# Exploring a minibinder for an archaeal cytidyltransferase-like protein

The target is a cytidyltransferase-like domain-containing protein from Archaea, possibly a single domain of it.

Target sequence: MTIPATIEGRVGTIARFKPLHMGAQLMLETICSQAGEVIIGIGSSNKYDVRNPFTAEETEEMIRRALSGYDNYSVVHVPDFAHLGPEYQDGQAWRKNVLRLFGELDYFIVENGYVKKLLEEDYKIARPSSLIPKESQIMVSGTMVRVEMAKNGDWKSLVSKEVADYLTEPGKAGSYENLVDRFRKEFGLETLASMATEGIYARDAETEYRRTLV

Starting minibinder, 93 residues: SEKIKKIKEYRKKLFKQGYKELLKADPKGTKKEYLKIRDKIMDELVDKFKDYVEKVLADDDDDEEIKELTEQFKSDLKEILKFVIDLMLLQQK

Structure prediction before any mutation:
Amino acid sequence: MTIPATIEGRVGTIARFKPLHMGAQLMLETICSQAGEVIIGIGSSNKYDVRNPFTAEETEEMIRRALSGYDNYSVVHVPDFAHLGPEYQDGQAWRKNVLRLFGELDYFIVENGYVKKLLEEDYKIARPSSLIPKESQIMVSGTMVRVEMAKNGDWKSLVSKEVADYLTEPGKAGSYENLVDRFRKEFGLETLASMATEGIYARDAETEYRRTLV
Amino acid sequence: SEKIKKIKEYRKKLFKQGYKELLKADPKGTKKEYLKIRDKIMDELVDKFKDYVEKVLADDDDDEEIKELTEQFKSDLKEILKFVIDLMLLQQK
Repeated sequence: MTIPATIEGRVGTIARFKPLHMGAQLMLETICSQAGEVIIGIGSSNKYDVRNPFTAEETEEMIRRALSGYDNYSVVHVPDFAHLGPEYQDGQAWRKNVLRLFGELDYFIVENGYVKKLLEEDYKIARPSSLIPKESQIMVSGTMVRVEMAKNGDWKSLVSKEVADYLTEPGKAGSYENLVDRFRKEFGLETLASMATEGIYARDAETEYRRTLV
Repeated sequence: SEKIKKIKEYRKKLFKQGYKELLKADPKGTKKEYLKIRDKIMDELVDKFKDYVEKVLADDDDDEEIKELTEQFKSDLKEILKFVIDLMLLQQK
């Protein structure tokens, strides 16, 4: 058994968190329990599509409910820029906005290799997988949760009770009932089918990335 | 490699062809009808994928890789089409 790394100071991280699943929640809890101050960035905050079925505001509410035992974090919304044109596809506008939103950090916590490469000259990078013992890591992805929700399957086992309660509250705009209705009515079946193929692409990309890290 | 990139692009095209063909089915269809359509799609597209991979890897003499890629494609396509069938049936409720 290896002893996991620890972090201190002012720490930032970015993910979509849509919805906040058990794996991401463990990472956030670990960071909040160790760092003095945590800045949590909700990525793709300006997107609303099958991979971003929750607004940044709904996502922030899920995070705040899940982290109700902590008071050393803040939340920022991090929009995407690449869709605005080819000149935005090198990631520099996104990087500059991250620097503005997060300020000076002792660590930036990210597993994603693209984000790591964009930020490693500005921030010291630490990986979530280095902070959590391997036997304690939870292998859940946002795509897994969204697919289970879209088919009315066993999605509650993939999120915390606090997140599940939020998503099932009657009358909430971001509730599970509204999400299922949106999947059926607003996104359409072809868009949902495309989501299934994106899950396969994400699995393949993650596998390739992990092999390059050895 | 450039060969693997070509194979992944063709795979993406076939996945899209597969679920679009399934979605042309009667929206009030039965599960049995959707499964028959799925099987027909599977037979056609697995053969197409195998033929393409064989052409792309012809000079590499790697029959085991061709077999592995084809079985992975078959598994992935089946997963995608199962998901679409589940959604089509759910939308009927």

The site is mostly helical. It includes the target's Val147, Ala150, Lys151 and loop residue Asn152, along with a stretch from Arg184 to Asp204 that mixes nonpolar and charged side chains. The binder faces it with helices 1 and 3.

All structures and binding outcomes here are computer predictions, not measurements. Each candidate is built from and compared with the baseline, the best design so far.

## Leu23Ser

How would Leu23Ser change the interaction with the target?

It is predicted to weaken it. Leu23, in binder helix 1, rests against the target's Leu189 and Glu190, whereas the serine candidate cannot be placed reliably. A small polar side chain probably leaves Leu189 poorly covered. The baseline stands.

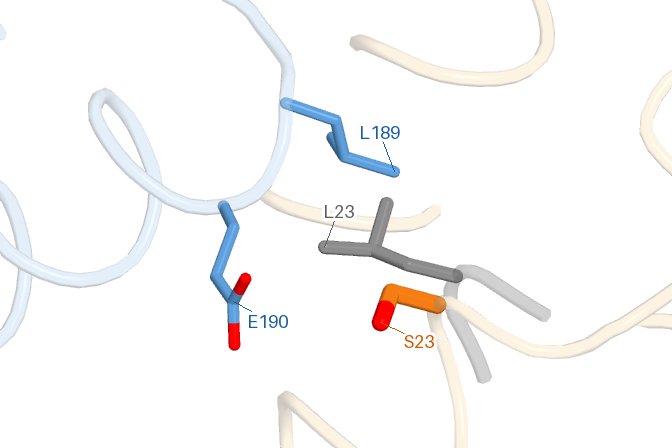
Leu23Ser is shown with the old side chain in gray, the new one in orange and target residues Leu189 and Glu190 in blue. Each close-up shows one of several predicted models, with close polar atoms joined by dashes; only those that persist from model to model count as bonds in the text.

## Tyr19Ile/Ile80Tyr

Does the Tyr19Ile/Ile80Tyr candidate gain or lose affinity?

It loses predicted affinity and is set aside. Binder Tyr19 covers the target's Ala193, Ser194 and Thr197, while Ile80, in binder helix 3, meets Thr197 and Ile200. Swapping them leaves no dependable model of the complex. Ring and branched chain seem not to be interchangeable here, though either replacement could be responsible.

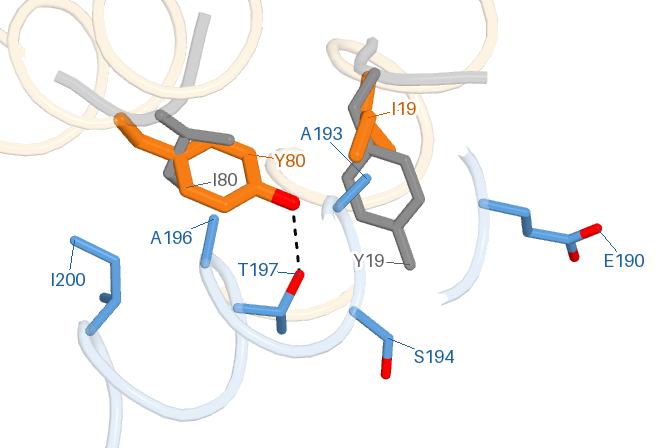
Tyr19Ile and Ile80Tyr appear with target residues Ala193, Ser194, Thr197 and Ile200.

## Lys20Asn/Phe83Trp

Does Lys20Asn/Phe83Trp raise, lower or preserve binding?

It roughly preserves predicted binding and is not adopted. In binder helix 1, Lys20 forms a salt bridge with target Glu190, which asparagine only grazes. In helix 3, Phe83 meets the target's Val147, Lys151, Leu192 and Ala196; tryptophan meets Ala150, Lys151, Ala193, Met195 and Ala196. Both replacements may be tolerated, or their effects may cancel.

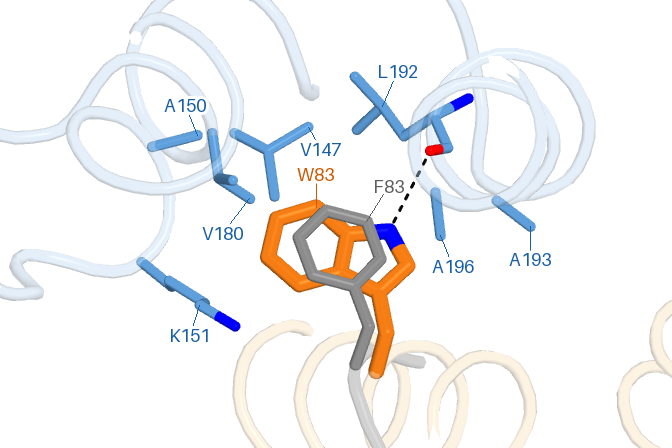
Phe83Trp is drawn with target residues Val147, Ala150, Lys151, Leu192 and Ala196.

## Lys16Met/Phe83Leu

What would Lys16Met/Phe83Leu do to the interaction?

It would be expected to weaken it, so neither replacement is kept. Binder Lys16 only brushes target Glu190, whereas Phe83 lies across a largely nonpolar patch. The candidate's placement is uncertain. Losing the broad aromatic ring is the likelier cause, but the pair does not isolate it.

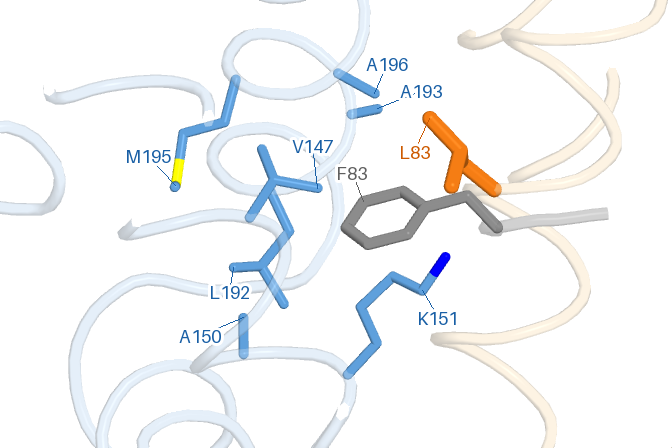
Phe83Leu is shown among target residues Val147, Lys151, Leu192 and Ala196.

## Leu87Trp

Is affinity gained or lost with Leu87Trp?

Computed affinity is lost, and leucine stays. Leu87, in binder helix 3, sits against target Leu192. No convincing bound arrangement emerges with tryptophan, whose rigid double ring may be too large for this space.

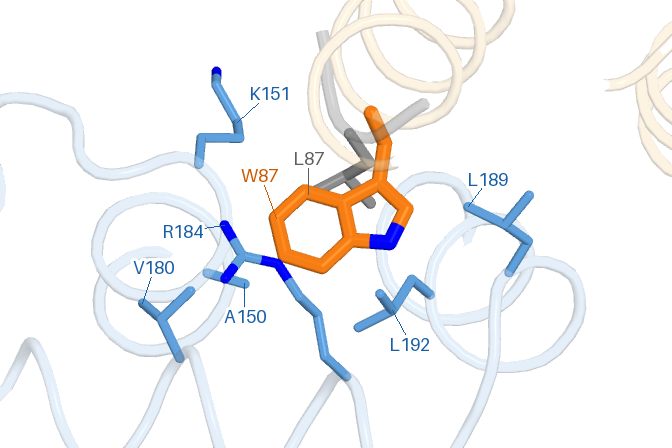
Leu87Trp appears with target residues Ala150, Arg184, Leu189 and Leu192.

## Lys8Arg/Asp60Glu

Is binding raised, lowered or preserved by Lys8Arg/Asp60Glu?

Predicted binding rises, and both replacements enter the baseline. Lys8, in binder helix 1, hardly reaches target Glu208, but arginine lies against target Asp204 and forms a salt bridge with it. Its flat guanidinium group is well suited to pairing with a carboxylate. Binder loop position 60 has no lasting target contact before or after, so Arg8 is the likelier contributor, although the two arrive together.

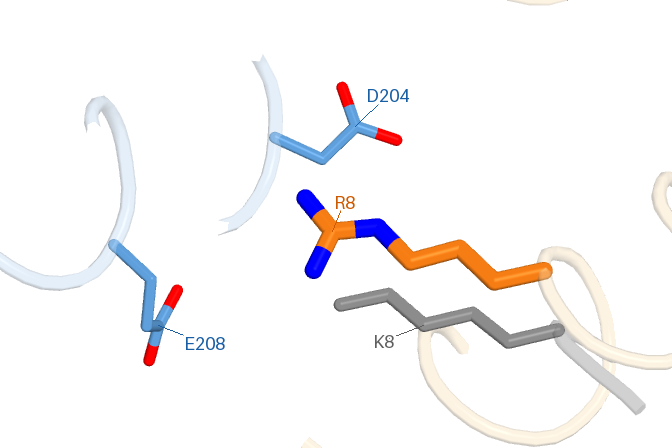
Lys8Arg is drawn with target residues Asp204 and Glu208.

## Leu23Gln

How would Leu23Gln affect the interaction?

It would greatly weaken the modelled interaction, and it is dropped. Binder Leu23 contacts the target's Leu189 and Glu190; with glutamine, the binder's position is unresolved. Glutamine is close to leucine in size, which suggests that this spot needs nonpolar character as well as volume.

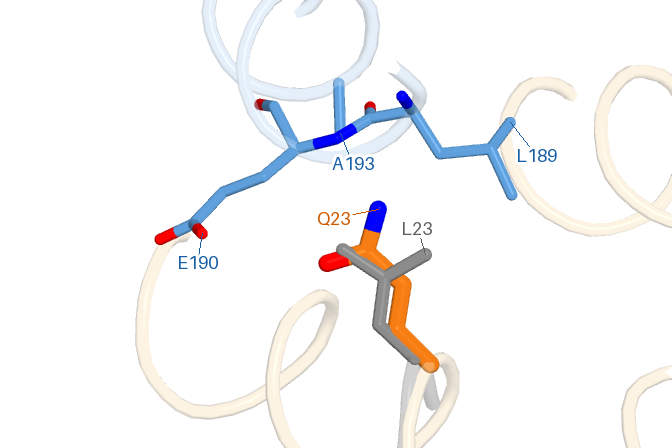
Leu23Gln is shown beside target residues Leu189, Glu190 and Ala193.

## Ile4Met/Tyr19Trp

Does the Ile4Met/Tyr19Trp candidate gain or lose affinity?

It suffers a large predicted loss and is discarded. In binder helix 1, Ile4 makes no consistent target contact, while Tyr19 lies over the target's Ala193 and Ser194. The new contacts cannot be read with confidence. Tryptophan may fit poorly over these small residues, though an effect of methionine cannot be excluded.

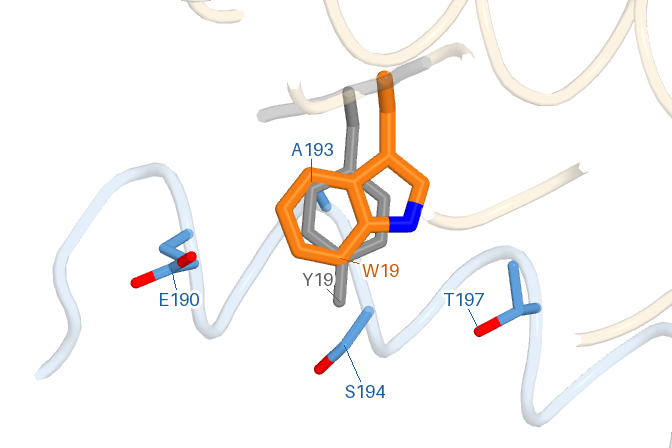
Tyr19Trp appears with target residues Glu190, Ala193, Ser194 and Thr197.

## Leu87Phe

Does Leu87Phe raise, lower or preserve binding?

It lowers predicted binding sharply, leaving the baseline unchanged. Binder Leu87 nestles against target Leu192, but phenylalanine, like tryptophan, yields no trustworthy complex. Both are hydrophobic, so the difficulty probably lies in the size and shape of an aromatic side chain.

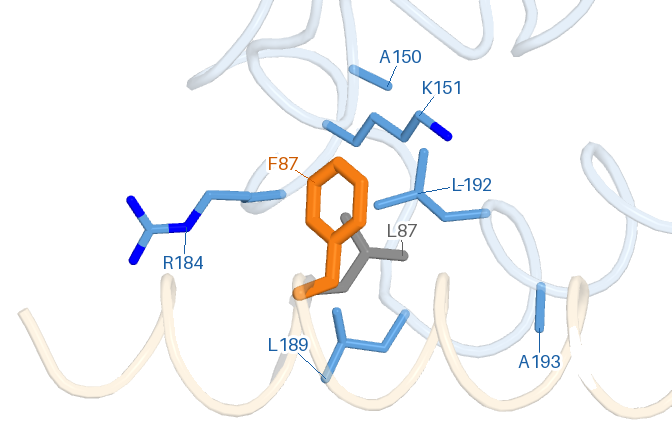
Leu87Phe is drawn among target residues Ala150, Leu189, Leu192 and Ala193.

## Leu23Phe

How would the interaction respond to Leu23Phe?

It is computed to weaken, so leucine remains. Phenylalanine keeps this binder position nonpolar, yet the candidate has no well-defined placement. Together with serine and glutamine, this suggests that the surface formed by the target's Leu189 and Glu190 prefers a medium-sized aliphatic partner.

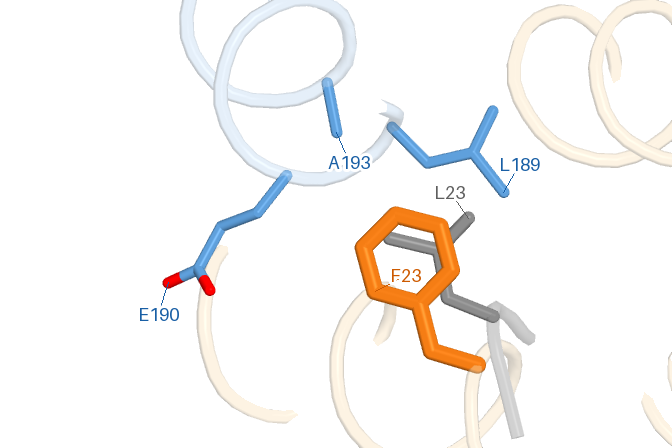
Leu23Phe is shown with target residues Leu189, Glu190 and Ala193.

## Asp76Gly/Leu87Val

Does affinity go up or down with Asp76Gly/Leu87Val?

Predicted affinity goes down, and the pair is not kept. Asp76, in binder helix 3, contacts target Ile200 and forms a salt bridge with Arg203; glycine merely skims Ile200. Binder Val87 touches target Leu189 instead of Leu192. Elsewhere, binder Glu79 pairs with Arg203, and Arg8 loses its bridge to Asp204. Altered charge pairing, glycine's tendency to loosen helices and valine's shorter reach could each contribute.

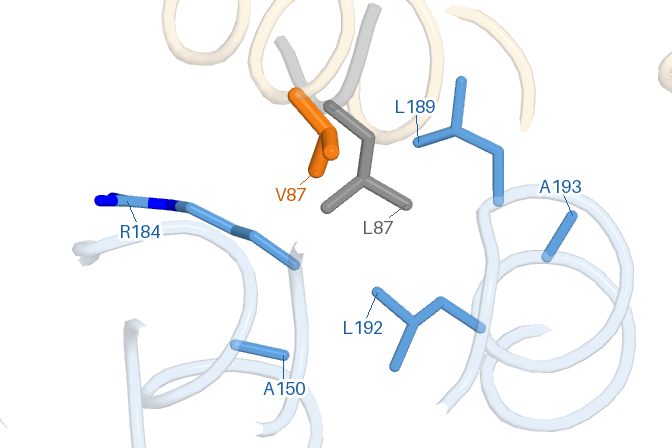
Leu87Val appears with target residues Ala150, Leu189, Leu192 and Ala193.

## Tyr19Ser

Does Tyr19Ser raise binding, lower it or leave it alone?

It lowers modelled binding substantially, and tyrosine stays. The binder's ring covers the target's Ala193 and Ser194, whereas the serine candidate finds no reliable fit. Serine also carries a hydroxyl, so the ring's surface and reach are probably what is missed.

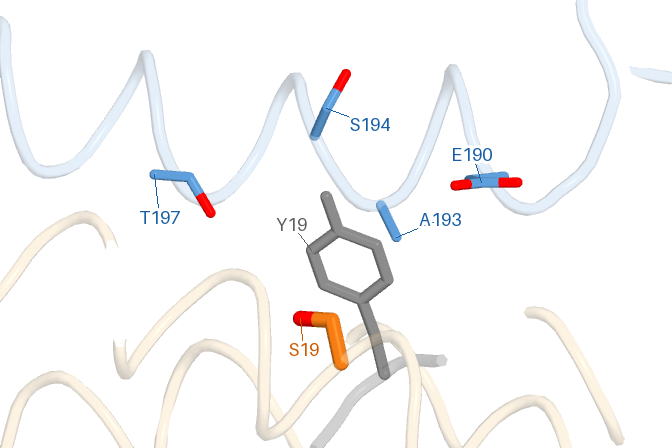
Tyr19Ser is drawn beside target residues Ala193, Ser194 and Thr197.

## Ile80Lys

What effect would Ile80Lys have on the interaction?

It is predicted to weaken it severely, and the baseline holds. Binder Ile80 fits against the target's Ala196, Thr197 and Ile200, a mostly nonpolar surface. With lysine, the bound arrangement is uncertain. A likely reason is the cost of taking a charged group out of water to bury it there.

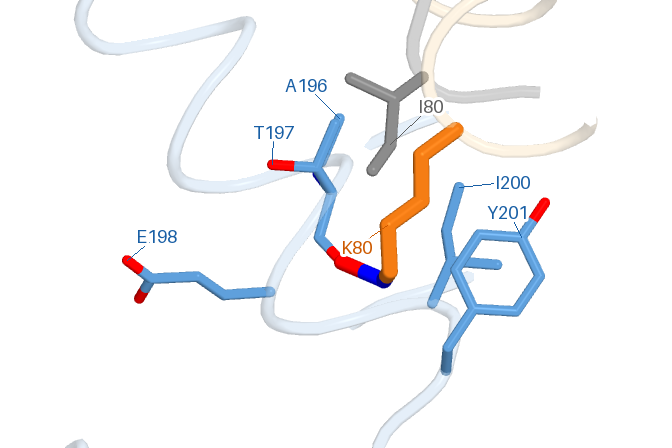
Ile80Lys is shown with target residues Ala196, Thr197 and Ile200.

## Arg11Lys

Does the Arg11Lys candidate gain or lose affinity?

It loses computed affinity and is set aside. Arg11, in binder helix 1, forms a salt bridge with target Asp204 despite lying near the positive Arg203. Lysine keeps that bridge, but binder Arg8 loses its own, Ile80 parts from target Ala196, and Asp76 sits near the like-charged Asp204. A new bridge from binder Glu79 to Arg203 apparently does not compensate. Arginine may help hold its neighbours in position.

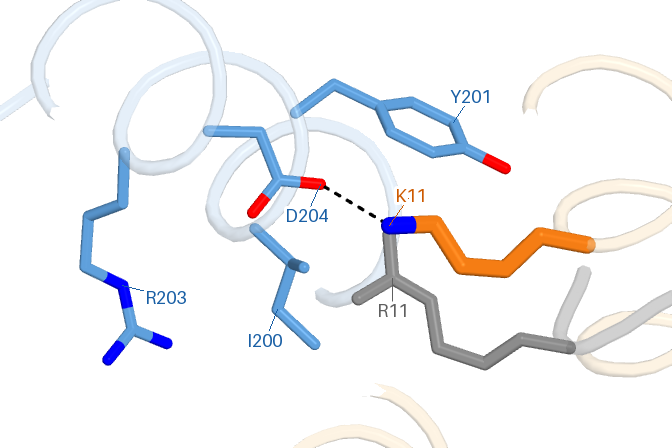
Arg11Lys appears with target residues Ile200, Tyr201, Arg203 and Asp204.

## Arg8Pro

Is binding raised, lowered or preserved by Arg8Pro?

Predicted binding is lowered, so arginine is retained. Proline makes no sustained target contact, and both binder Arg8 and Arg11 lose their salt bridges to target Asp204, although Glu79 gains one to Arg203. Besides removing a charge, proline may disturb helix 1 because it lacks a backbone amide hydrogen.

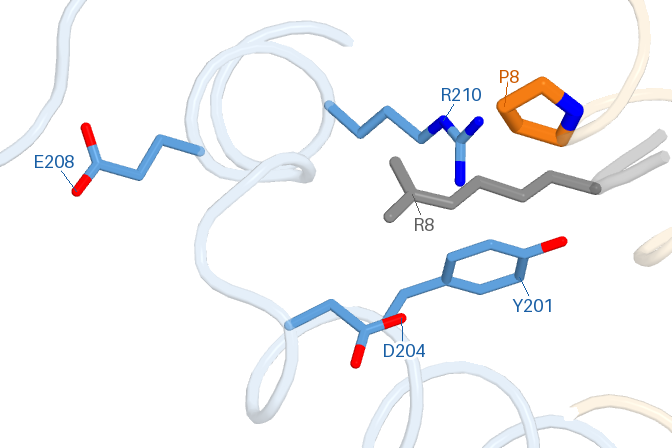
Arg8Pro is drawn with target residues Tyr201, Asp204 and Glu208.

## Leu90Glu

How would Leu90Glu change the interaction?

It is predicted to strengthen it greatly, and it joins the baseline. Leu90, near the end of binder helix 3, only grazes the target's Ala150, Val180 and Arg184 in the preceding baseline. Glutamate instead settles against target Asn152. Binder Leu87 also gains contact with Ala150 and Ala193, while Val84 leaves Ala193. A polar side chain plausibly suits this loop and lets the helix seat better, though no salt bridge or hydrogen bond is seen for Glu90.

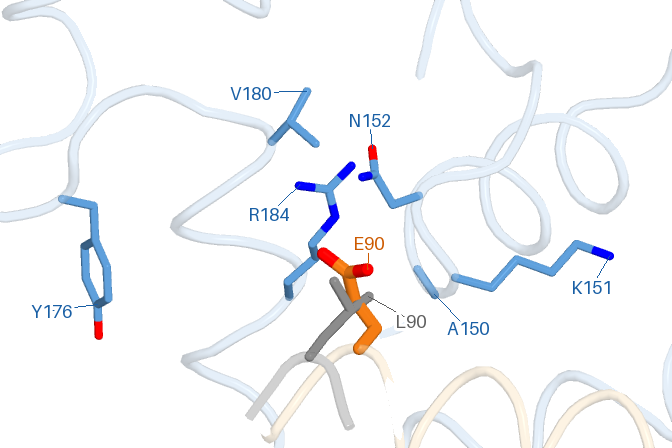
Leu90Glu is shown among target residues Ala150, Asn152, Val180 and Arg184.

## Arg8Gly/Asp86Trp

Is affinity gained or lost with Arg8Gly/Asp86Trp?

Modelled affinity falls steeply, and neither replacement is kept. Binder Arg8 forms a salt bridge with target Asp204, and Asp86, in binder helix 3, forms one with target Lys151. The candidate removes both charges and cannot be positioned with confidence. Losing either pairing could matter, as could glycine's flexibility or tryptophan's bulk.

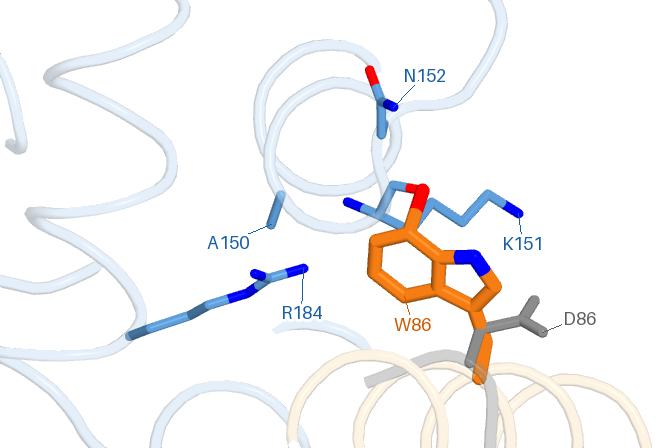
Asp86Trp appears with target residues Ala150, Lys151, Asn152 and Arg184.

## Asp86Asn

Does Asp86Asn raise, lower or preserve binding?

It lowers predicted binding by a wide margin, so aspartate stays. Binder Asp86 lies against target Lys151 in a salt bridge, whereas asparagine scarcely reaches it. Binder Val84 regains target Ala193, evidently without making up the difference. Since aspartate and asparagine are nearly the same size, the negative charge is probably what counts.

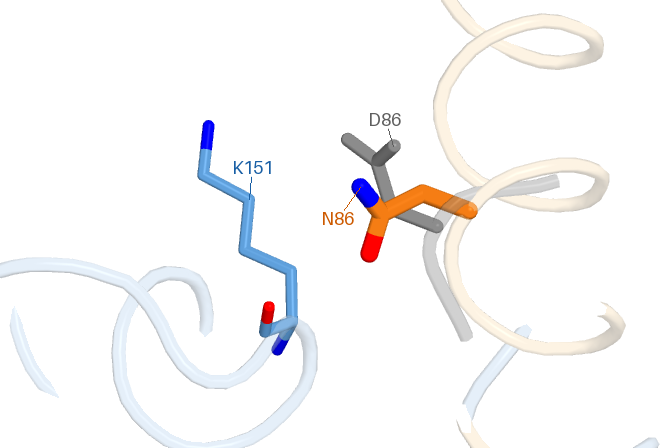
Asp86Asn is drawn with target residue Lys151.

## The resulting design

The best design overall carries Lys8Arg/Asp60Glu/Leu90Glu. Its predicted binding is far better than the starting design's, and its interface is modelled with confidence.

Final sequence: SEKIKKIREYRKKLFKQGYKELLKADPKGTKKEYLKIRDKIMDELVDKFKDYVEKVLADEDDDEEIKELTEQFKSDLKEILKFVIDLMLEQQK

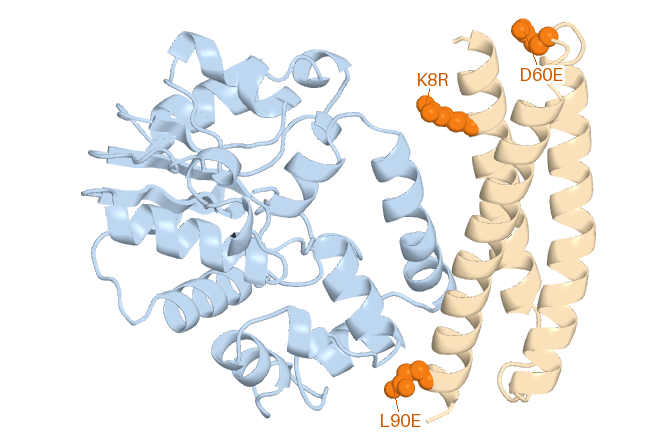
The whole complex shows the target in pale blue and the binder in pale orange, with the side chains of Lys8Arg/Asp60Glu/Leu90Glu as orange spheres.

## What does this target want from a binder?

The predictions favor a closely fitted, mostly nonpolar centre. On the binder, that means tyrosine at 19 over the target's Ala193 and Ser194, leucine at 23 against Leu189, isoleucine at 80 against Ala196, Thr197 and Ile200, and leucine at 87 beside Leu192. An aromatic ring appears to suit binder position 83, although that evidence comes only from paired replacements.

Around this centre, they favor complementary charged and polar groups: binder arginines at 8 and 11 for target Asp204, aspartate at 86 for Lys151, and glutamate at 90 beside Asn152. Binder Asp76 and Lys20 also pair with the target's Arg203 and Glu190, respectively, but neither is tested alone, and Lys20 may be dispensable.

The predictions argue against polar or charged side chains at binder positions 23 and 80, aromatic rings at 23 and 87, shrinking Tyr19, proline at 8 and neutralizing Asp86. Even a replacement as conservative as lysine for Arg11 carries a predicted cost.